# Reading the interface between a nanobody and staphylocoagulase

Staphylocoagulase is a *Staphylococcus aureus* protein that clots blood by activating prothrombin. The site considered here is mostly helical, with aromatic and aliphatic side chains bordered by loops and charged groups.

Target sequence: MLKKIILGILIFSSIGVAQTNKEIIDAGNERQKMVFDKNFNSTKDRTAVANSNYTEVMTTLYNENRAYFDKEFARLSGNRRSNFRTMYAYYSDYVVEYRKFLQNAFGAFLADVGDFQSYAYTNNYLLLETFNLNMNTYLEAEKDGKTVDENINAIYDYLYSAGDKIDKEEYKKMPVSRMQAIVNEEYDKLEKLLDIRGNEGKGMKKAATTSKSSLKKIRKSYNNYDKWFDDYVNTSSLSYENKEKLKKIVKFETISNIKFVIQAIEKETDK

Starting nanobody: QVQLQESGGGLVQPGGSLRLSCAASGTFFRLDILGWYRQAPGKERELVASIFSTGLTKYAESVEGRFTISRDNVKNTLYLQMNSLKPEDTAMYYCRDIIMRSWGQGTQVTVSS

In silico complex, binder last:
Amino acid sequence: MLKKIILGILIFSSIGVAQTNKEIIDAGNERQKMVFDKNFNSTKDRTAVANSNYTEVMTTLYNENRAYFDKEFARLSGNRRSNFRTMYAYYSDYVVEYRKFLQNAFGAFLADVGDFQSYAYTNNYLLLETFNLNMNTYLEAEKDGKTVDENINAIYDYLYSAGDKIDKEEYKKMPVSRMQAIVNEEYDKLEKLLDIRGNEGKGMKKAATTSKSSLKKIRKSYNNYDKWFDDYVNTSSLSYENKEKLKKIVKFETISNIKFVIQAIEKETDK
Amino acid sequence: QVQLQESGGGLVQPGGSLRLSCAASGTFFRLDILGWYRQAPGKERELVASIFSTGLTKYAESVEGRFTISRDNVKNTLYLQMNSLKPEDTAMYYCRDIIMRSWGQGTQVTVSS
Repeated sequence: MLKKIILGILIFSSIGVAQTNKEIIDAGNERQKMVFDKNFNSTKDRTAVANSNYTEVMTTLYNENRAYFDKEFARLSGNRRSNFRTMYAYYSDYVVEYRKFLQNAFGAFLADVGDFQSYAYTNNYLLLETFNLNMNTYLEAEKDGKTVDENINAIYDYLYSAGDKIDKEEYKKMPVSRMQAIVNEEYDKLEKLLDIRGNEGKGMKKAATTSKSSLKKIRKSYNNYDKWFDDYVNTSSLSYENKEKLKKIVKFETISNIKFVIQAIEKETDK
Repeated sequence: QVQLQESGGGLVQPGGSLRLSCAASGTFFRLDILGWYRQAPGKERELVASIFSTGLTKYAESVEGRFTISRDNVKNTLYLQMNSLKPEDTAMYYCRDIIMRSWGQGTQVTVSS
């Protein structure tokens, strides 16, 4: 009964009924909860089942979120379809490189986290959900500009950390050029932090070198995605104001991802 | 800077229930792993339960089926529902942001007849 209801909700969400980003996020959270409940069939095996099934669960949720992408892709035509395919390819490269980075850096610098492969697959799902939210925001804005602010706010809420020193509302107000400056600053800061960590601990040099190489690949793949998303938005019929809002959410995504890593590896509060 | 504050501990009879709360600030909500740890007198801290940002959970065998971890992402609050409490559950309970390696100050749970 629950499996059919959940599948029905997912299929309904994937068939292009008008949706807000909040509804997409809430449906995704509900799917995760239901998949979790399915995997806990026995009390004595609950923790073991969850750990062993984690990668499979995240892969399943990734594939289900792909259905929204496939439906919206089929609706596009001409240059928009071609640009969307290219943009998705660059974003997929970013997803792979970010996962590899987390596995390497967290394995070296966060020994307490445990199963980094399972954790990195959580990030695959979350990254692809963000891509779906960006695409939904764009497509709904073309239909009716009234939904742009609601959908943008949901993305900021989805990505924002209360530990960020820049207030969420300040991000929404700043110009695209300042957002890009912050992107550059955060990547440079993380690169310097990796150098520091590699020099402070004997045996850490190789991990830092590997992580810096991976960071360079992340930065390149994300810059390609960001450029193609900007180009995609710029060819739209959206207002100048709405184009600017859309360009910022992609930049905010990489800021959030990089700040998370910096904060995780910069210090331990207990030793 | 993650800050964590536990509450809800107390004295309870065997077989009773308690619900612990942890108010969190400064967490990277979408990417974190939150958990409850406990430390009995003379013992090391041990993981009791953890919850990923996606809602997936992990439990220690000793509490499986009796304890339930949950999180309210709107309130940024972590919970531990503790049912069928036993004297061996007596400990100081700590909230932790596992990725950021941050600890709360703890709340005492005492299970005594």

Numbering runs sequentially along each chain, without an antibody scheme. All structures and outcomes below are unverified predictions from a structural model. Each candidate makes substitutions in the baseline, the best nanobody so far, and is compared with it.

## CDR1 and the CDR3 flank

The first candidate is p.Gly26Tyr, at a CDR1 glycine that grazes target Ser161, Ala162 and Gly163. The model expects binding to fall. It finds no reliable placement for the variant, perhaps because a ring crowds the loop or restricts its backbone.

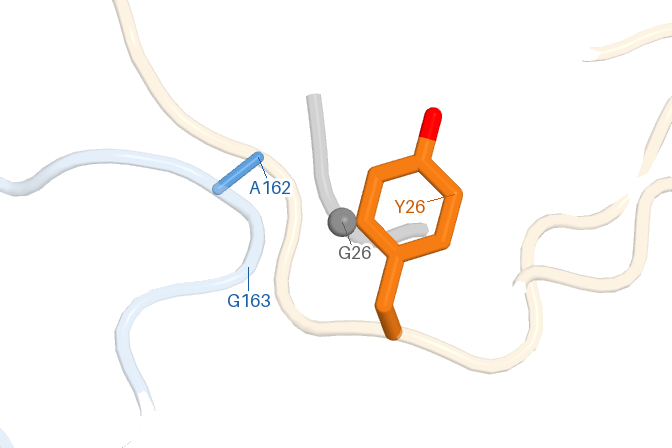
Substitution p.Gly26Tyr near target Ala162 and Gly163, with the old side chain gray, the new one orange and target residues blue. Only one of the repeated predictions is pictured each time, with dashes for its possible hydrogen bonds; only those that persist from model to model count as bonds in the text.

Arg30 of CDR1 rests against target Tyr158 and Leu159 and hydrogen-bonds to target Asn257. With p.Arg30His, the complex is predicted to be less stable. Its geometry is uncertain, but histidine plausibly lacks arginine's reach and dependable charge.

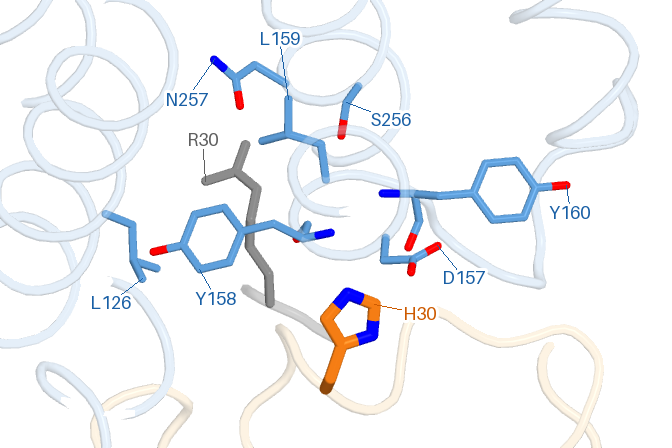
Substitution p.Arg30His, overlaid on the baseline pose, near target Tyr158, Leu159 and Asn257.

Next, p.Gly26Thr + p.Arg101Asn changes the same glycine and a CDR3 arginine that lies against target Leu110. The pair is predicted to be affinity-lowering. No dependable pose emerges, and either lost flexibility or shortened reach could be responsible.

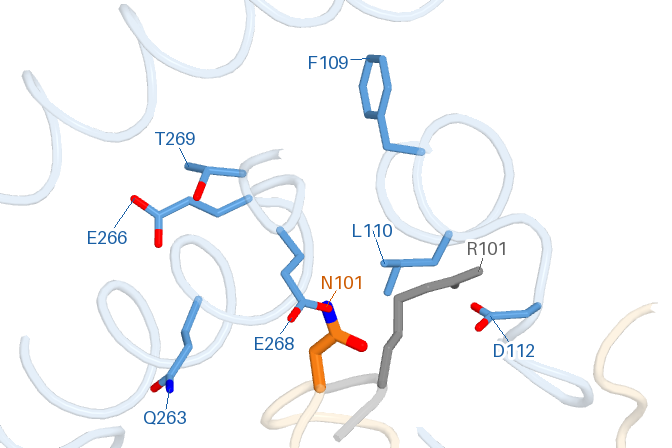
Substitution p.Arg101Asn near target Leu110 and Asp112.

In p.Leu31Tyr + p.Arg101Ser, that arginine changes alongside a CDR1 leucine, which contacts target Phe260 and makes a backbone hydrogen bond to target Tyr119. Modelled binding is impaired relative to the baseline. The placement is unclear; tyrosine may be too bulky, or serine too short.

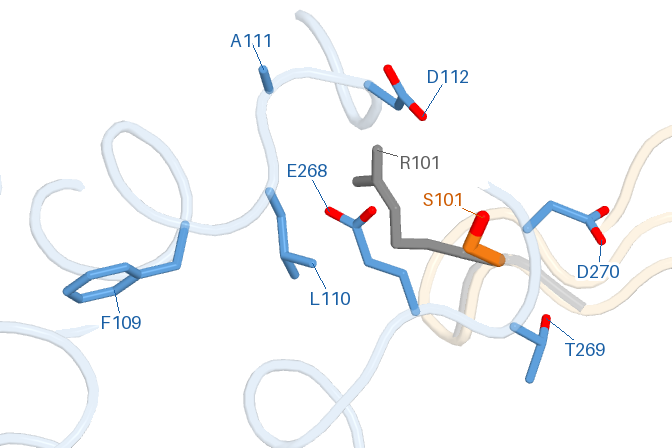
Substitution p.Arg101Ser, overlaid on the baseline pose, near target Leu110 and Asp112.

## Across the three loops

The CDR2 candidate p.Ser53Asp + p.Tyr59Pro replaces a serine without a consistent target partner and a tyrosine that brushes target Arg46. The model expects weaker binding. No pose is trustworthy, and the sparse original contacts explain little, though proline could distort the backbone.

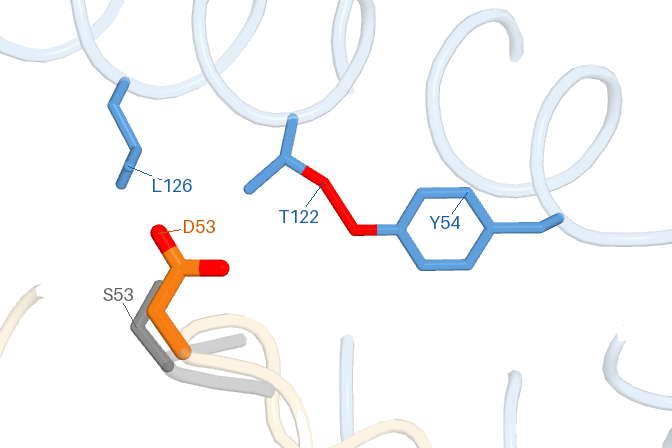
Substitution p.Ser53Asp, overlaid on the baseline pose, near target Tyr54, Thr122 and Leu126.

Candidate p.Arg30Leu + p.Met100Ala alters the arginine beside target Tyr158 and a CDR3 methionine lying against target Phe260, Gln263 and Ala264. The predicted complex is less stable. Its arrangement is unresolved, but both substitutions shorten contacting side chains, and either could cost packing.

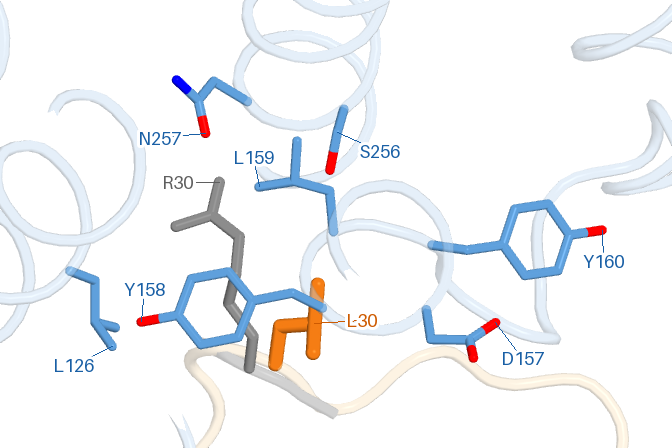
Substitution p.Arg30Leu, overlaid on the baseline pose, near target Tyr158, Leu159 and Asn257.

With p.Leu31Ser + p.Arg96His, the leucine against target Phe260 changes together with a CDR3 arginine salt-bridged to target Asp112. The variant is computed to be affinity-lowering. It settles into no clear position. Serine offers little nonpolar surface and histidine is usually neutral, so either may matter.

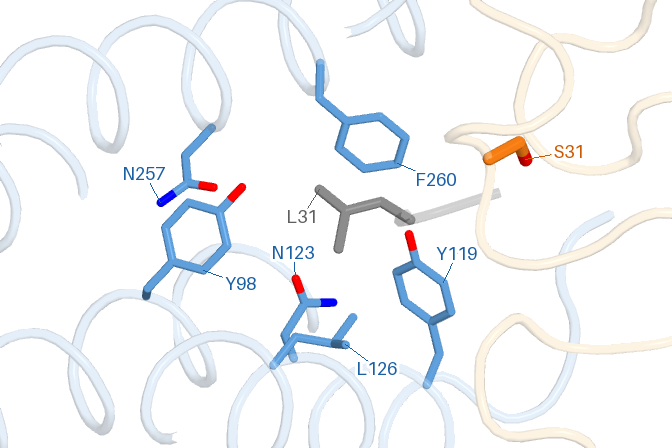
Substitution p.Leu31Ser, overlaid on the baseline pose, near target Tyr119 and Phe260.

Candidate p.Arg30Phe + p.Tyr59Asp revisits the arginine that reaches target Asn257 and the tyrosine skimming target Arg46. The nanobody is predicted to be impaired in binding. The model cannot place it securely. Phenylalanine lacks arginine's polar tip, although the aspartate may also contribute.

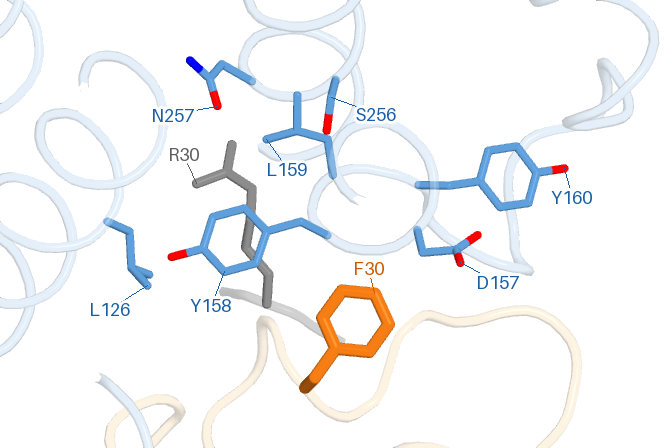
Substitution p.Arg30Phe, overlaid on the baseline pose, near target Tyr158, Leu159 and Asn257.

In p.Ile33Met + p.Tyr59Thr, the same tyrosine changes with a CDR1 isoleucine that leans on target Tyr119. The model expects binding to hold, and the baseline stays. The pose shifts and neither new residue keeps a regular contact, suggesting that neither original contact is essential.

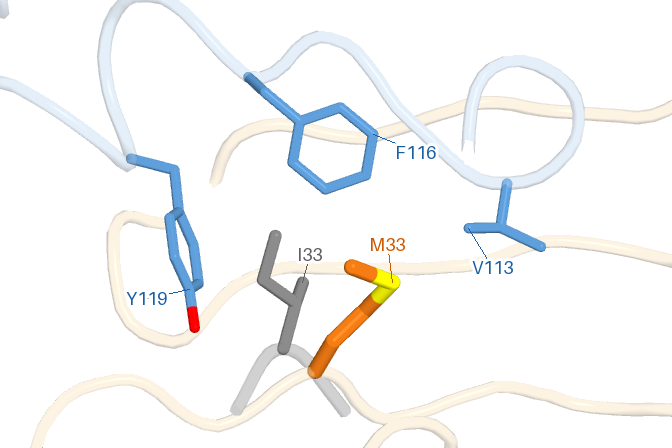
Substitution p.Ile33Met near target Val113, Phe116 and Tyr119.

Now p.Arg30Leu comes alone, at the arginine touching target Tyr158, Leu159 and Asn257. The complex is expected to be less stable. Although the pose is uncertain, this isolates the substitution: nonpolar bulk apparently cannot stand in for a long, flexible, charged side chain here.

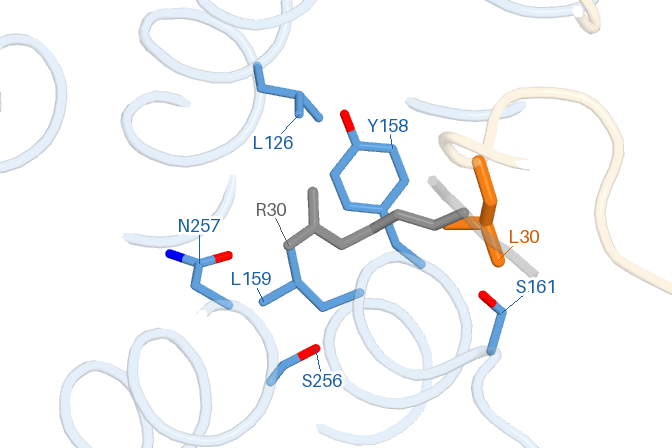
Substitution p.Arg30Leu near target Tyr158, Leu159 and Asn257.

Candidate p.Thr27Leu + p.Thr54Val replaces a CDR1 threonine with a backbone hydrogen bond to target Ser161 and a CDR2 threonine against target Thr122. It is predicted to be affinity-enhancing and becomes the baseline.

Leu27 only skims the target loop at 160–162, whereas Val54 nestles among target Gln32, Phe36, Thr122, Tyr125 and Leu126. In CDR3, Ile99 gains target Phe116 and Arg101 gains target Val113. Valine keeps threonine's shape but trades its hydroxyl for a methyl, which should suit this largely nonpolar pocket. Neither substitution is tested alone, however.

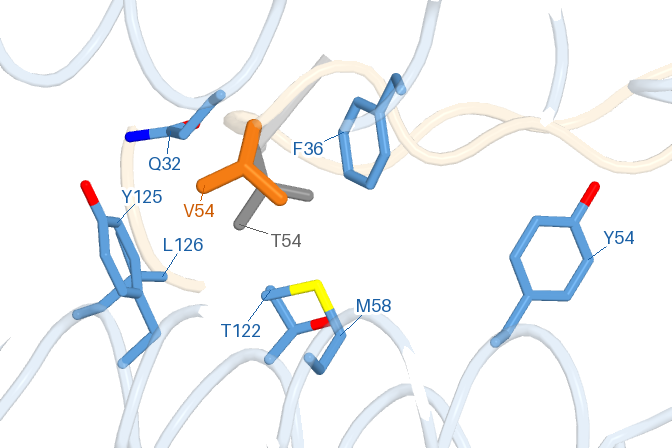
Substitution p.Thr54Val among target Phe36, Thr122, Tyr125 and Leu126.

In this baseline, Arg30 lies against target Leu126 and Tyr158, while Arg101 touches target Leu110 and Val113 and hydrogen-bonds to the backbone of target Ala264 and Glu266. Carrying p.Arg30Ile + p.Arg101Leu, the nanobody is severely impaired in predicted binding. No credible pose remains. Both replacements are shorter and uncharged, and leucine's side chain cannot supply those hydrogen bonds, but the loss cannot be apportioned.

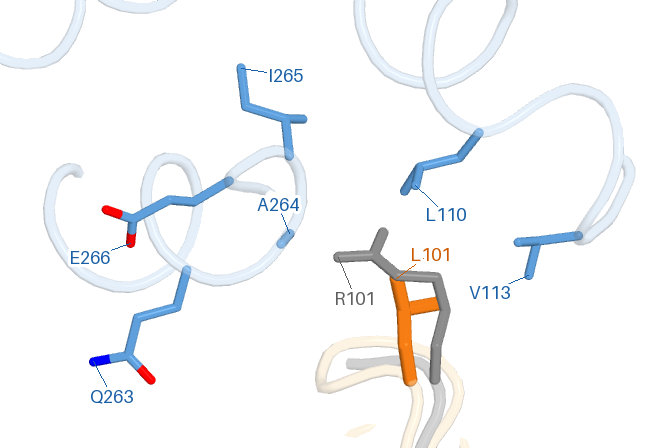
Substitution p.Arg101Leu, overlaid on the baseline pose, near target Leu110, Val113, Ala264 and Glu266.

## Around target Phe36 and Tyr54

Candidate p.Asp32Tyr + p.Lys58His changes a CDR1 aspartate that grazes target Phe260 and a CDR2 lysine lying along target Tyr54. The model expects binding to fall sharply. With the placement in doubt, crowding by the new tyrosine and loss of lysine's flexible chain are both possible causes.

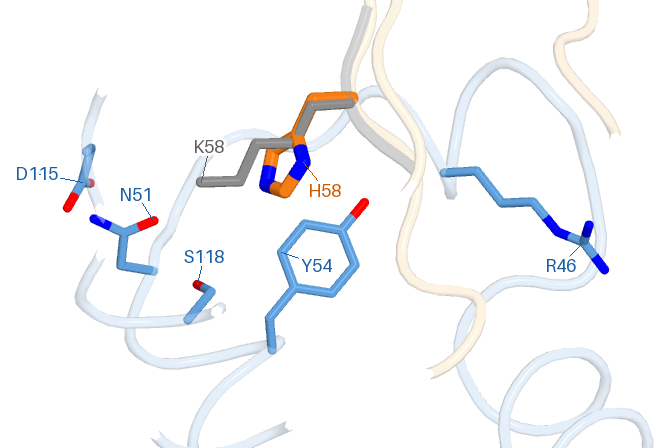
Substitution p.Lys58His, overlaid on the baseline pose, near target Arg46, Asn51 and Tyr54.

In p.Leu56Asp + p.Lys58Tyr, that lysine changes with a CDR2 leucine set against target Phe36 and Tyr54. The modelled complex is far less stable. Its structure is unreliable. Burying a carboxylate against aromatic rings is generally costly, though replacing the lysine may also hurt.

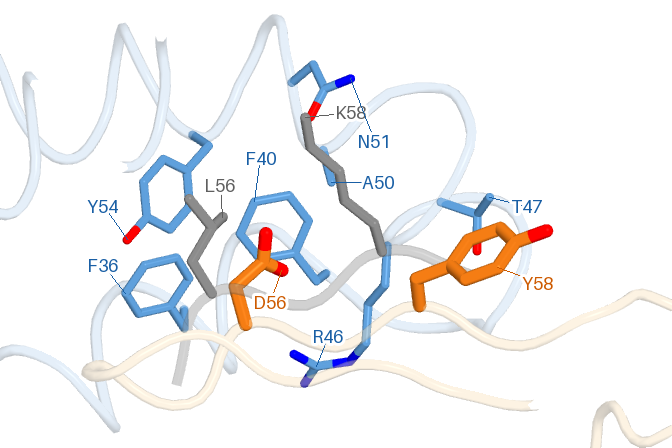
Substitutions p.Leu56Asp + p.Lys58Tyr near target Phe36, Phe40 and Tyr54.

Next, p.Gly55Phe replaces a CDR2 glycine in slight contact with target Phe36. It is predicted to be affinity-lowering. The new ring does meet target Phe36, but the nanobody adopts a different pose, suggesting that the original arrangement cannot accommodate it.

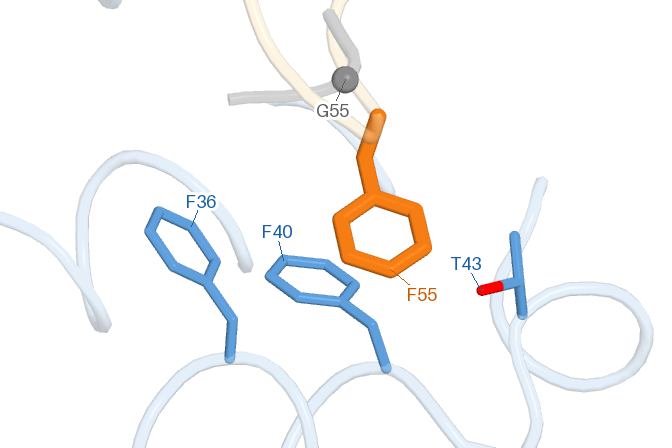
Substitution p.Gly55Phe near target Phe36, Phe40 and Thr43, with the old binder overlaid on the new pose.

Phe52 of CDR2 sits against target Ser118, Tyr119 and Thr122. Carrying p.Phe52Ile, the nanobody is improved in predicted binding and becomes the baseline.

Ile52 contacts target Tyr54 and Tyr119 in a shifted pose. Binder Asp32 now presses against target Phe260, while Phe28 loses target Gln263 and Arg101 loses target Leu110. The smaller, branched side chain may let the loops seat better overall, despite those losses.

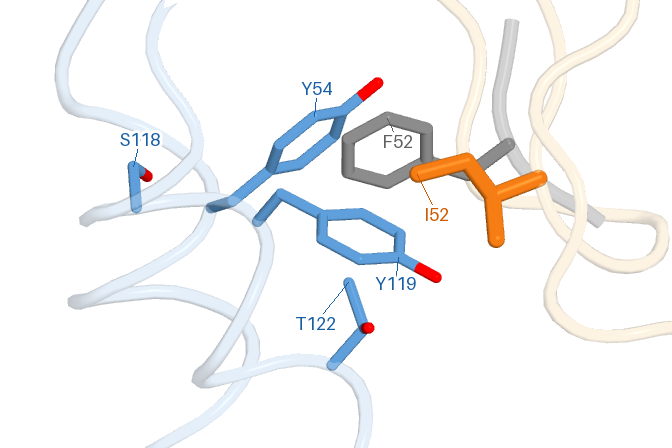
Substitution p.Phe52Ile among target Tyr54, Ser118, Tyr119 and Thr122.

## The edges of the site

Candidate p.Leu27Thr + p.Tyr59Ala restores threonine where leucine brushes target Gly163 and Gln263, and trims a tyrosine that now has no regular partner. The model expects binding to rise, and both substitutions are kept.

Thr27 hydrogen-bonds to target Asp164 and pairs backbone to backbone with target Lys165, and binder Leu31 gains target Asn257. Ala59 makes no lasting contact. A small polar residue plausibly suits this loop in the shifted pose, although an indirect effect of alanine cannot be excluded.

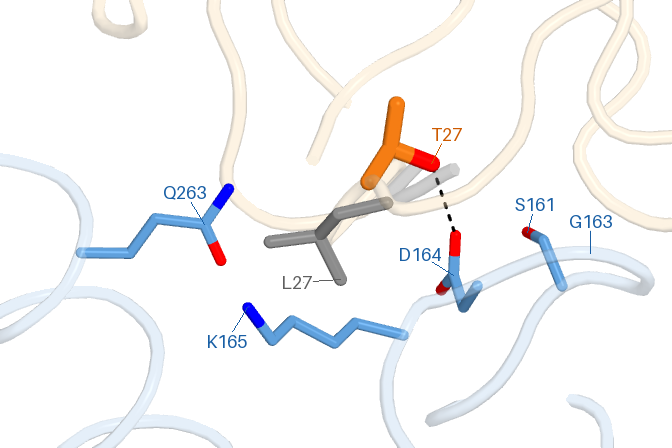
Substitution p.Leu27Thr near target Gly163, Asp164 and Lys165.

## The whole interface

This last candidate is the best overall, with a confidently modelled interface and far better predicted binding than the start. Its net changes are p.Phe52Ile + p.Thr54Val + p.Tyr59Ala.

Final nanobody: QVQLQESGGGLVQPGGSLRLSCAASGTFFRLDILGWYRQAPGKERELVASIISVGLTKAAESVEGRFTISRDNVKNTLYLQMNSLKPEDTAMYYCRDIIMRSWGQGTQVTVSS

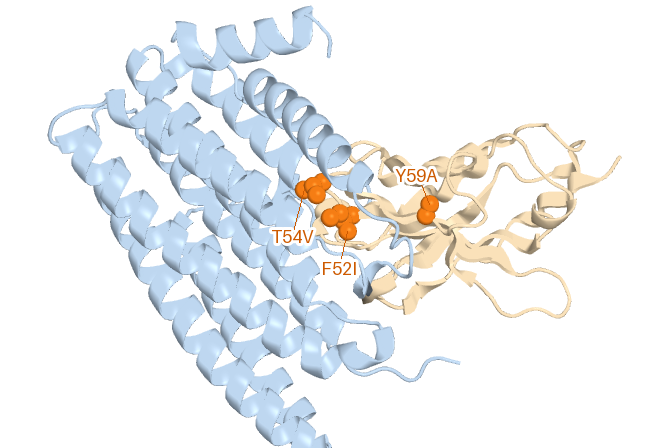
The final complex, with the target pale blue, the binder pale orange and side chains that differ from the start as orange spheres.

The predictions favor compact nonpolar side chains in CDR2: Ile52, Val54 and Leu56 cover the target patch around Phe36, Tyr54 and Thr122, with Lys58 alongside. Around target Phe260, they favor the hydrophobic surfaces of binder Phe28, Leu31, Ile99 and Met100, although these are retained residues, never varied alone.

The edges appear to want polar chemistry. Binder Gly26 and Thr27 hydrogen-bond to the target loop at 163–165, Arg101 forms a salt bridge with target Asp112, and framework Glu64 forms one with target Arg46. Binder Arg30 is best kept beside target Tyr158 and Leu159, since every candidate replacing it fares worse, while position 59 can be small.

The predictions argue against aromatic rings in place of binder Gly26 or Gly55, and against shorter, uncharged residues at position 30. Less certainly, because the evidence comes from paired substitutions, they discourage removing Arg101, putting a charge at position 56 or putting a ring at position 58.